Reading side-chain swaps in a nanobody designed against a Gcp-like protein

The target is a Gcp-like domain-containing protein from the Parcubacteria group.

Target sequence: MTLIIDLSKPEPKLVLKDGRKETASHSWAGLYQLSETLILEIDKFLKKNKLGLDDIGKIKVIASKESMVSTRIAKTVALGLKAKI

Starting nanobody, numbered sequentially along the chain: QVQLQESGGGLVQAGGSLRLSCTVSGRTYILYSNGWFRQAAGKGREFVAAMASSDGNTYHTDSVKGRFTISKDSAKNTMYLQMNSLKPEDTAVYYCAHFSTAEPPLRVSDYDNWGQGTQVTVSS

This is the structural model for those sequences.
């Protein structure tokens, strides 16, 4: 499965895709608080969908148009999660 | 599912030391906790020590504080229980457990995944 961390909109959004098919999504108010929220929201999202990190083959980040810092945080988190796969 | 394998048990004299290992494989969670429980003959399983993955905080039952230390090696997917100043009362089968919450529950009934156990016997 692919996890997408989409920062292109004012609210951060997580999307799960199985190939081209979106199977779940989740948004929250926290674009400027990603250092505090992103790991928790990803963990909660995967568990709610009965998935572990081992079910994720690819992690993609869609950059924020408003915040380079938020984009860097998300990319750093994604890199750390990929290292655990 | 999560797979757990304990090792390092054995026979030791009172005052001695042992280090137990628990290798975790299978399902991987972002936030999780690991724990050690023990079961003496004729008793239920009881909590010994636990560690949260999120902040590395550790928890110990009162009877083992200052004597037992829980640690981990993330590169090896291995958790350890260092047991020092062992007493005959520490004689039990020791089980490791893994759960998908950042804060470890202290109740045995909250755990679905257990290792086979490793026997620790402390002689006087």
């Amino acid at each position: 499965m692919t996890l997408i961390i989409d920062l292109s909109k004012p609210e951060p959004k997580l999307v799960l895709k199985d190939g081209r098919k979106e199977t779940a999504s989740h948004s929250w108010a926290g674009l400027y608080q990603l250092s505090e929220t992103l790991i928790l929201e990803i963990d909660k999202f995967l568990k709610k969908n009965k998935l572990g990190l081992d079910d994720i083959g690819k992690i993609k980040v869609i950059a924020s148009k408003e915040s380079m810092v938020s984009t860097r945080i998300a990319k750093t988190v994604a890199l750390g999660l990929k290292a655990k796969i | 599912q999560v797979q757990l394998q304990e090792s390092g048990g054995g026979l030791v004299q009172a005052g001695g030391s042992l280090r137990l290992s628990c290798t975790v494989s299978g399902r991987t969670y972002i936030l999780y906790s690991n724990g050690w429980f023990r079961q003496a003959a004729g008793k239920g399983r009881e909590f010994v020590a636990a560690m949260a993955s999120s902040d590395g905080n550790t928890y110990h039952t009162d009877s083992v504080k200052g004597r037992f230390t829980i640690s981990k090696d993330s590169a090896k997917n291995t958790m350890y229980l260092q047991m020092n100043s062992l007493k005959p009362e520490d004689t039990a089968v020791y089980y490791c457990a893994h759960f998908s919450t950042a804060e470890p529950p202290l109740r045995v009934s909250d755990y679905d995944n257990w290792g086979q156990g490793t026997q620790v016997t402390v002689s006087s």

All structures and binding effects here are computed, and only experiments could confirm them.

What does p.Arg27Thr do in the nanobody's CDR1 loop? It is predicted to impair binding. In the parent, the best design so far, Arg27 rests on the target's Gly52 and forms salt bridges with its Asp54 and Asp55. The candidate has no reliable pose, plausibly because threonine lacks both reach and charge.

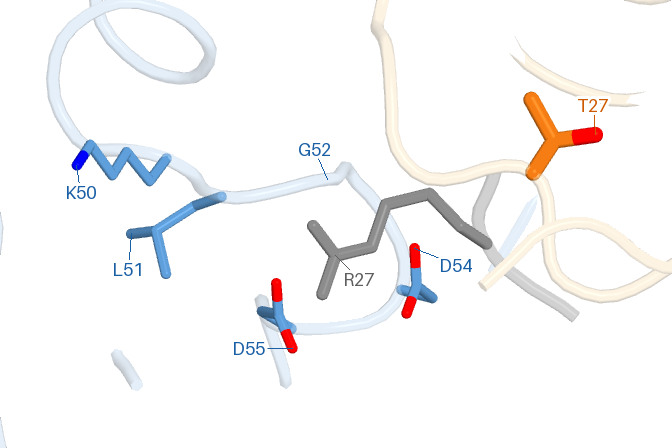
The p.Arg27Thr swap on the parent's pose near target Gly52, Asp54 and Asp55, with the old side chain gray, the new one orange and target residues blue. The close-ups each come from a single predicted structure, whose polar contacts are dashed; some don't hold up in repeat predictions, and the text doesn't count them.

How does p.Tyr29Trp/p.Ile30Leu/p.Leu31Phe fare, further along CDR1? Computed binding goes down sharply. The parent's Tyr29 lies against target Lys47 and Gly52, Ile30 against Ile42, Asp43, Leu53 and Leu81, and Leu31 against Asp43. Larger rings and altered branching may spoil this fit, but the model cannot place the candidate, and no swap can be singled out.

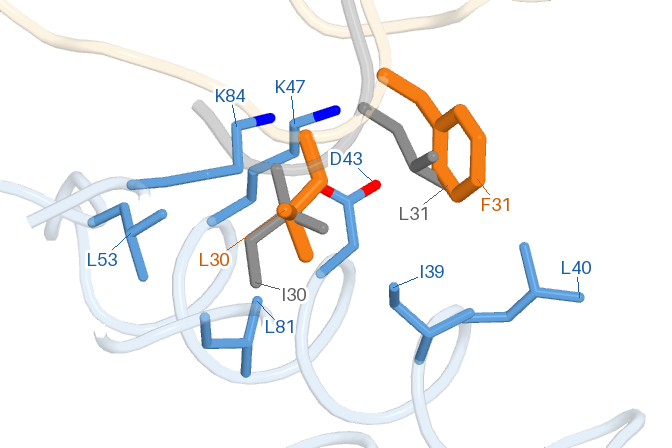
The p.Ile30Leu and p.Leu31Phe swaps near target Asp43, Lys47, Leu53 and Leu81.

What about p.Ile30Leu/p.Leu31Gly/p.Thr101Val? It underperforms badly in silico, with no dependable docking. The backbone of the parent's Leu31 hydrogen-bonds to target Asp43 and Lys47, while Thr101 in CDR3 only grazes Lys47. Glycine could loosen that backbone, though the other swaps may also contribute.

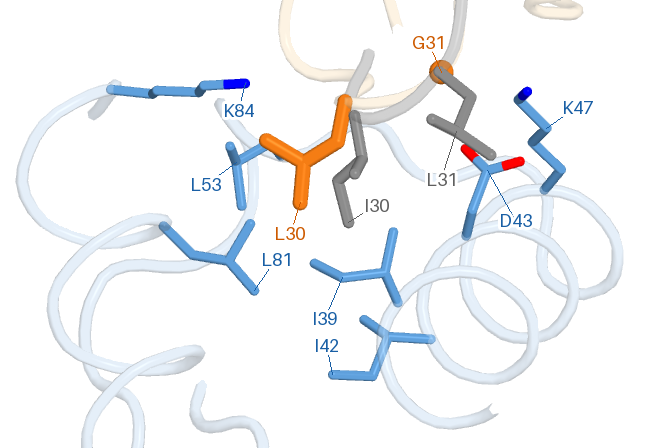
The p.Ile30Leu and p.Leu31Gly swaps on the parent's pose near target Ile42, Asp43 and Lys47.

Where does p.Arg27Lys/p.Tyr29Ile/p.Ser100Asn lead? It is predicted to be strongly deleterious, and its placement is uncertain. Lysine keeps the charge that suits the target's aspartates but lacks arginine's broad hydrogen-bonding tip. Tyr29 also loses its ring, and Ser100, whose backbone bonds to target Lys47, grows larger, so the cause is unresolved.

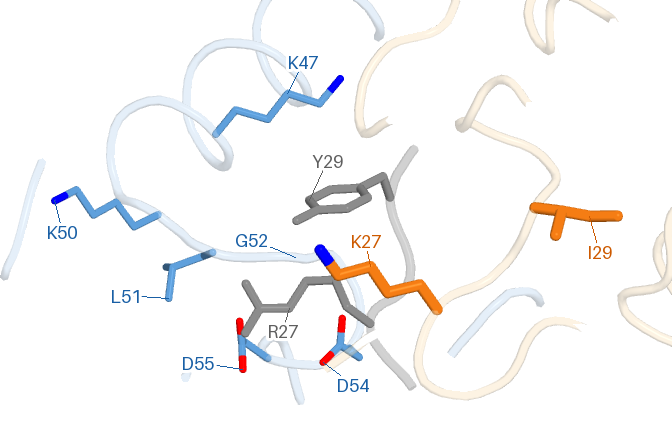
The p.Arg27Lys and p.Tyr29Ile swaps on the parent's pose near target Lys47, Asp54 and Asp55.

What happens with p.Thr28Ile? It is predicted to be neutral, so the parent stays. Like threonine, isoleucine touches target Asp54 and uses its backbone to hydrogen-bond with Asp54 and the Leu53 backbone. It adds packing on Leu53, while the binder's Tyr29 leaves Gly52. Bonds made by the main chain can survive a side-chain change, which probably explains the tolerance.

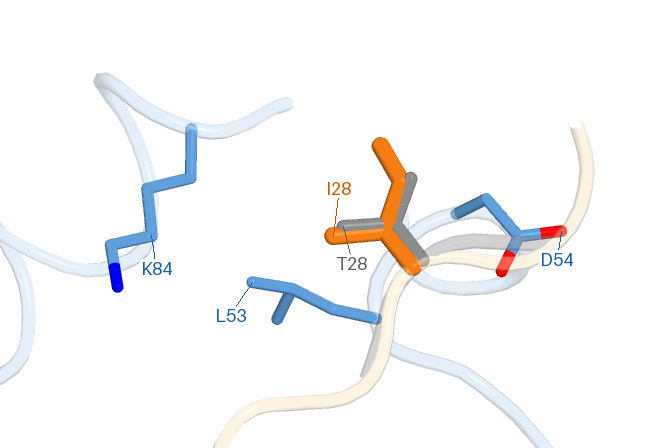
The p.Thr28Ile swap beside target Leu53, Asp54 and Lys84.

And the same swap within p.Thr28Ile/p.Phe99Ser/p.Ser109Gly? This candidate is predicted to improve binding and becomes the parent. Ile28 keeps threonine's contacts, and Tyr29 again leaves Gly52. CDR3 positions 99 and 109 have no lasting target contact before or after, so contacts do not explain the gain. Since p.Thr28Ile alone was neutral, one or both CDR3 swaps probably matter, perhaps through loop shape.

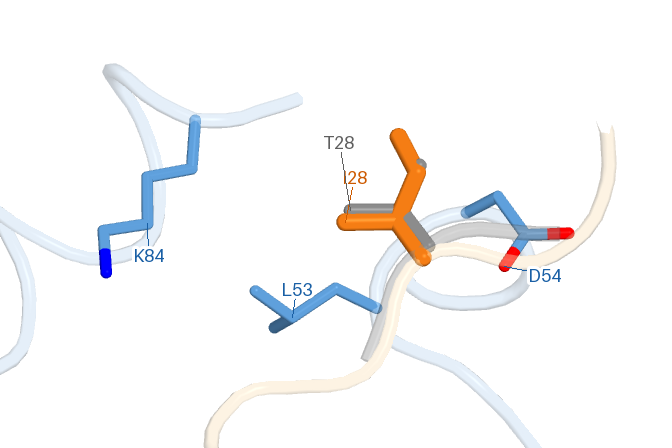
The p.Thr28Ile swap in this candidate, with target Leu53, Asp54 and Lys84.

How does this parent respond to p.Arg27Leu? The swap is predicted to destabilize the complex severely. Arg27 here hydrogen-bonds to the backbone of target Lys50, lies along Leu51 and Gly52 in the same loop, and pairs with Asp55. Leucine can make neither polar interaction, which may be why no clear pose emerges.

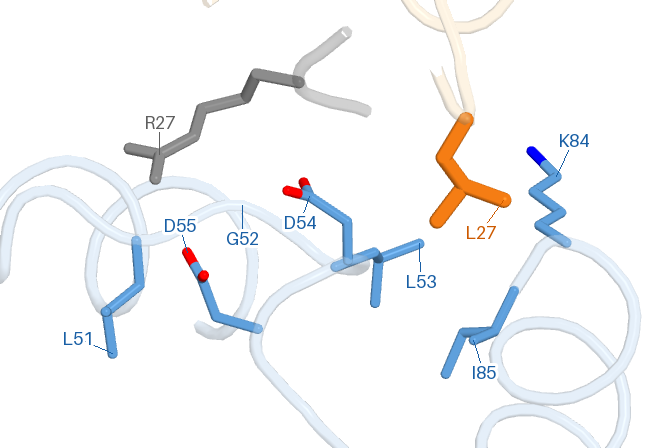
The p.Arg27Leu swap on the parent's pose near target Leu51, Gly52 and Asp55.

What follows from p.Arg27Ile/p.Ile30Lys/p.Ser100Glu? Computed binding drops steeply, leaving no trustworthy arrangement. The partner of target Asp55 is gone, a charge replaces the isoleucine that sat against the target's largely hydrophobic helical patch, and position 100 gains bulk and charge. Any of these could be costly.

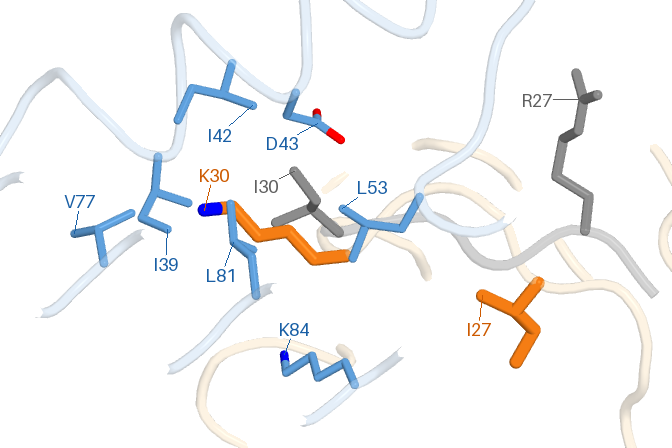
The p.Arg27Ile and p.Ile30Lys swaps on the parent's pose near target Ile42, Leu53 and Leu81.

What is the effect of p.Arg27Glu/p.Ile28Leu/p.Ile30Lys? The model predicts greatly impaired binding and settles on no pose. Glutamate would be expected to repel target Asp55, and lysine is a poor match for Ile42, Leu53 and Leu81. The effect of leucine beside Asp54 cannot be separated from these.

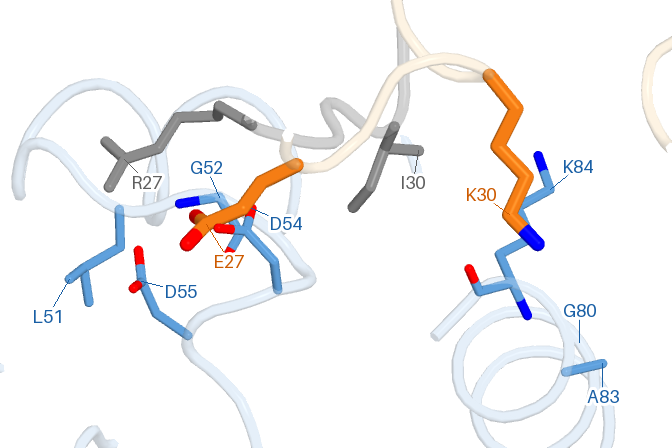
The p.Arg27Glu and p.Ile30Lys swaps on the parent's pose near target Asp54, Asp55 and Lys84.

How does p.Arg27His/p.Tyr29Val/p.Ile30Lys compare? It underperforms the parent by a wide margin in silico, and its contacts cannot be read reliably. Histidine shortens the reach toward target Asp55, valine removes the ring from Lys47, and lysine again brings charge to the hydrophobic patch. Their shares of the loss are unknown.

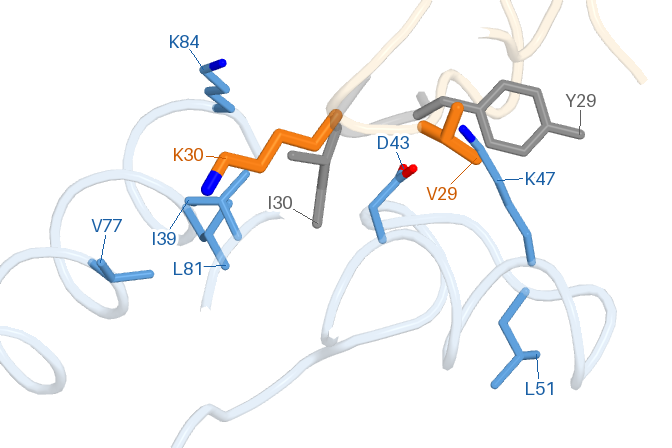
The p.Tyr29Val and p.Ile30Lys swaps on the parent's pose near target Asp43, Lys47 and Leu81.

What does p.Ile28Thr/p.Ile30Phe/p.Leu31Arg bring? It is predicted to be highly deleterious, with no convincing docking. Threonine served about equally well at 28 earlier, so suspicion falls on the others. Phenylalanine may crowd the space Ile30 filled, and arginine replaces a leucine that in this parent packs against target Ile39 and Asp43.

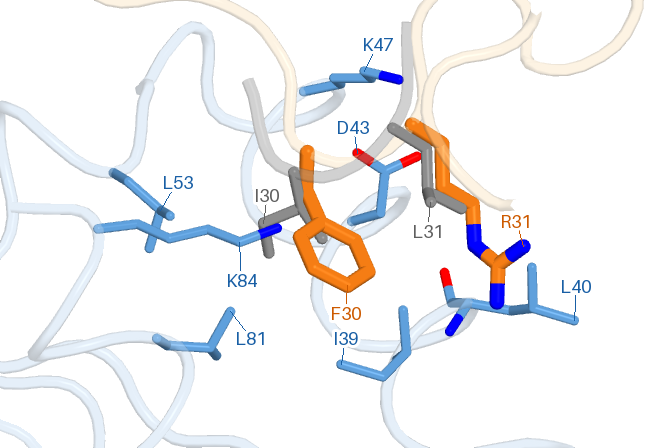
The p.Ile30Phe and p.Leu31Arg swaps on the parent's pose near target Ile39, Asp43 and Leu81.

What if the only swap is p.Tyr29Phe? Computed binding falls a long way, and the pose becomes uncertain. Only a hydroxyl is removed, and the parent's Tyr29 simply packs against target Lys47, with no hydrogen bond to the target evident. The contacts do not account for so large an effect.

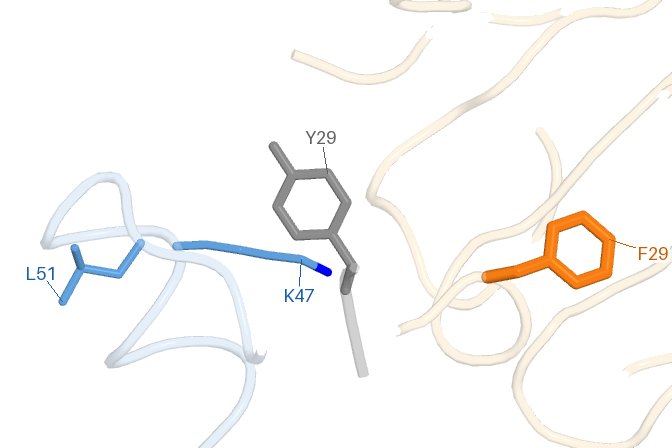
The p.Tyr29Phe swap on the parent's pose beside target Lys47 and Leu51.

How does p.Arg27His behave on its own? It is predicted to impair binding, though less than leucine did. Histidine still touches target Gly52 and hydrogen-bonds to Asp54 and Asp55, and the binder's Tyr29 regains Gly52. The salt bridge, the Lys50 backbone bond and the Leu51 contact disappear, suggesting that a shorter, mostly uncharged side chain does only part of arginine's job.

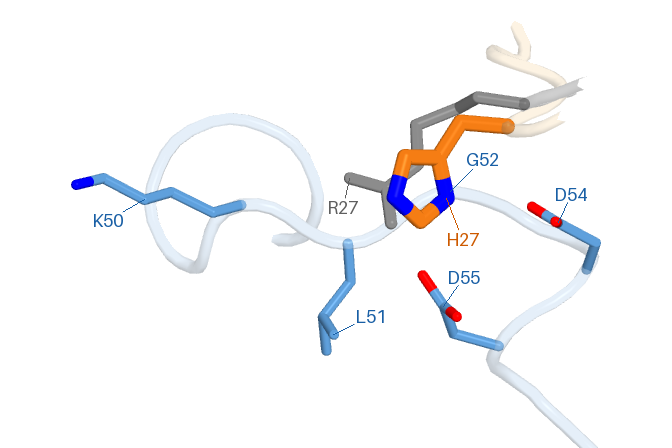
The p.Arg27His swap near target Lys50, Gly52, Asp54 and Asp55.

What comes of p.Ile30Ser? A marked destabilization of the complex is predicted, with no well-defined pose. Small, polar serine probably cannot fill the space among target Ile42, Asp43, Leu53 and Leu81. Because the swap is made alone, it shows directly that position 30 matters to the prediction.

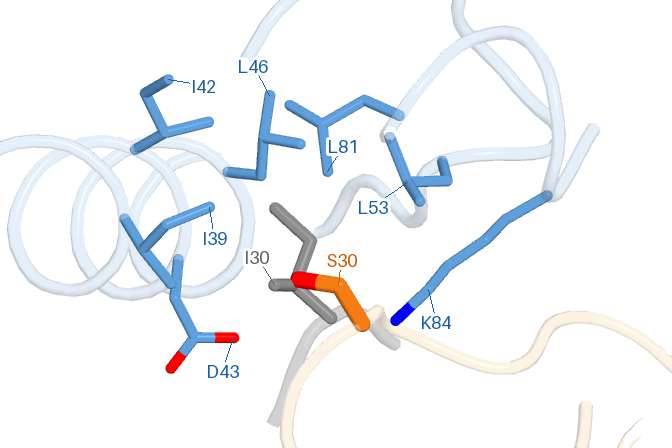
The p.Ile30Ser swap on the parent's pose near target Ile42, Leu53 and Leu81.

Where does p.Arg27Lys/p.Ile28Phe/p.Tyr29Phe stand? It falls far below the parent in silico and cannot be placed with assurance. The swap at 29 was very costly alone and could suffice here, so little is learned about lysine facing target Asp55 or a ring beside Asp54.

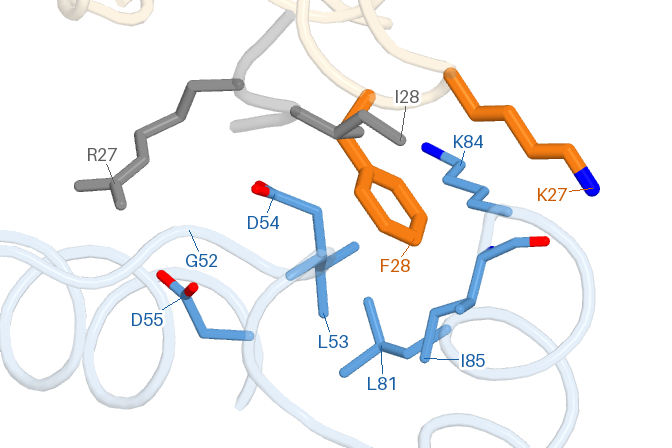
The p.Arg27Lys and p.Ile28Phe swaps on the parent's pose near target Leu53, Asp54 and Asp55.

What does the model make of p.Arg27Lys/p.Tyr29Trp/p.Ser100Val? It predicts a strongly deleterious effect and offers no firm pose. Lysine may not reproduce arginine's hold on the target's loop, while tryptophan and valine both add bulk at positions that meet target Lys47. None of these swaps is isolated.

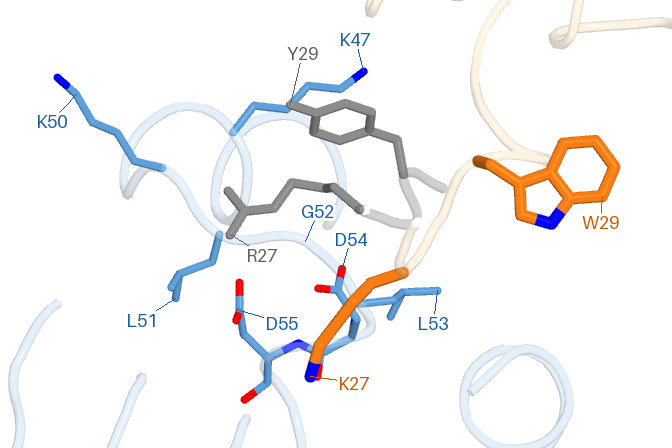
The p.Arg27Lys and p.Tyr29Trp swaps on the parent's pose near target Lys47, Lys50 and Asp55.

And p.Arg27Trp/p.Tyr29Trp/p.Ile30Asn? Computed binding goes down heavily, with the docking left unclear. Tryptophan cannot form a salt bridge with target Asp55, another enlarges the ring against Lys47, and asparagine puts a polar group by Leu53 and Leu81. The losses may well compound.

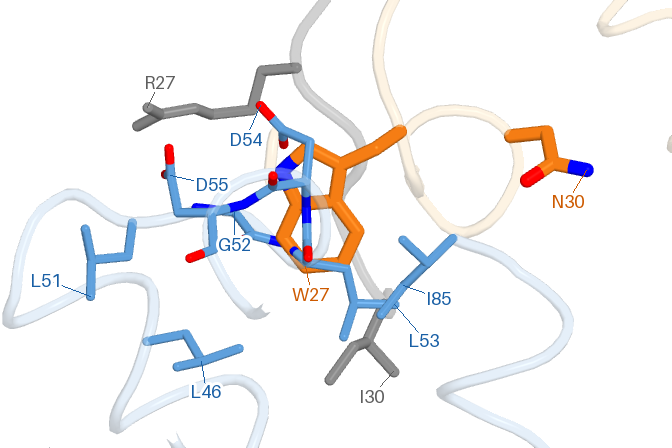
The p.Arg27Trp and p.Ile30Asn swaps on the parent's pose near target Leu53, Asp54 and Asp55.

What does p.Ser100Ala do in CDR3? It is predicted to be beneficial and is carried forward. Alanine keeps serine's backbone hydrogen bond to target Lys47, so the hydroxyl appears dispensable. No new contact at this position explains the gain, though a small nonpolar side chain may suit the loop better.

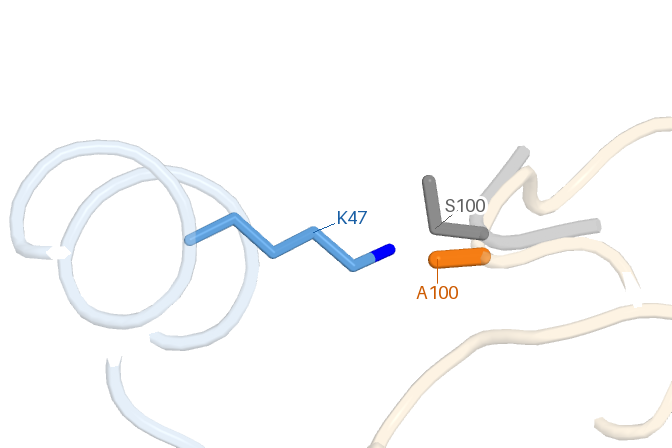
The p.Ser100Ala swap beside target Lys47.

The best design overall carries p.Thr28Ile/p.Phe99Ser/p.Ser100Ala/p.Ser109Gly. It far outperforms the starting nanobody in silico, although confidence in its modelled interface is only moderate.

Final sequence: QVQLQESGGGLVQAGGSLRLSCTVSGRIYILYSNGWFRQAAGKGREFVAAMASSDGNTYHTDSVKGRFTISKDSAKNTMYLQMNSLKPEDTAVYYCAHSATAEPPLRVGDYDNWGQGTQVTVSS

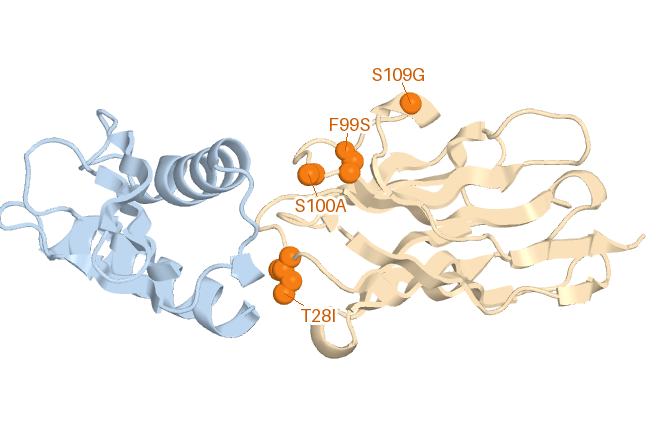
The whole final complex, with the target pale blue, the binder pale orange and side chains that differ from the start as orange spheres.

So what does this target want from a binder? The predictions favor an interface carried mainly by CDR1. They prefer arginine at 27, long and charged enough to reach both the target's Lys50 backbone and Asp55, and isoleucine at 30, against the patch formed by Ile42, Leu53 and Leu81. Position 28 bonds to Leu53 and Asp54 through its backbone and accepts threonine or isoleucine. Tyrosine is favored at 29, against Lys47. Leucine at 31 meets Ile39, Asp43 and Lys47, though it was never changed alone.

In CDR3, the predictions favor a small alanine at 100, its backbone bonded to target Lys47, and the combination containing Ser99 and Gly109. They argue against shortening or neutralizing Arg27, putting a small polar residue at 30, or removing the Tyr29 hydroxyl. Every candidate that changed several CDR1 residues at once also fared much worse in silico.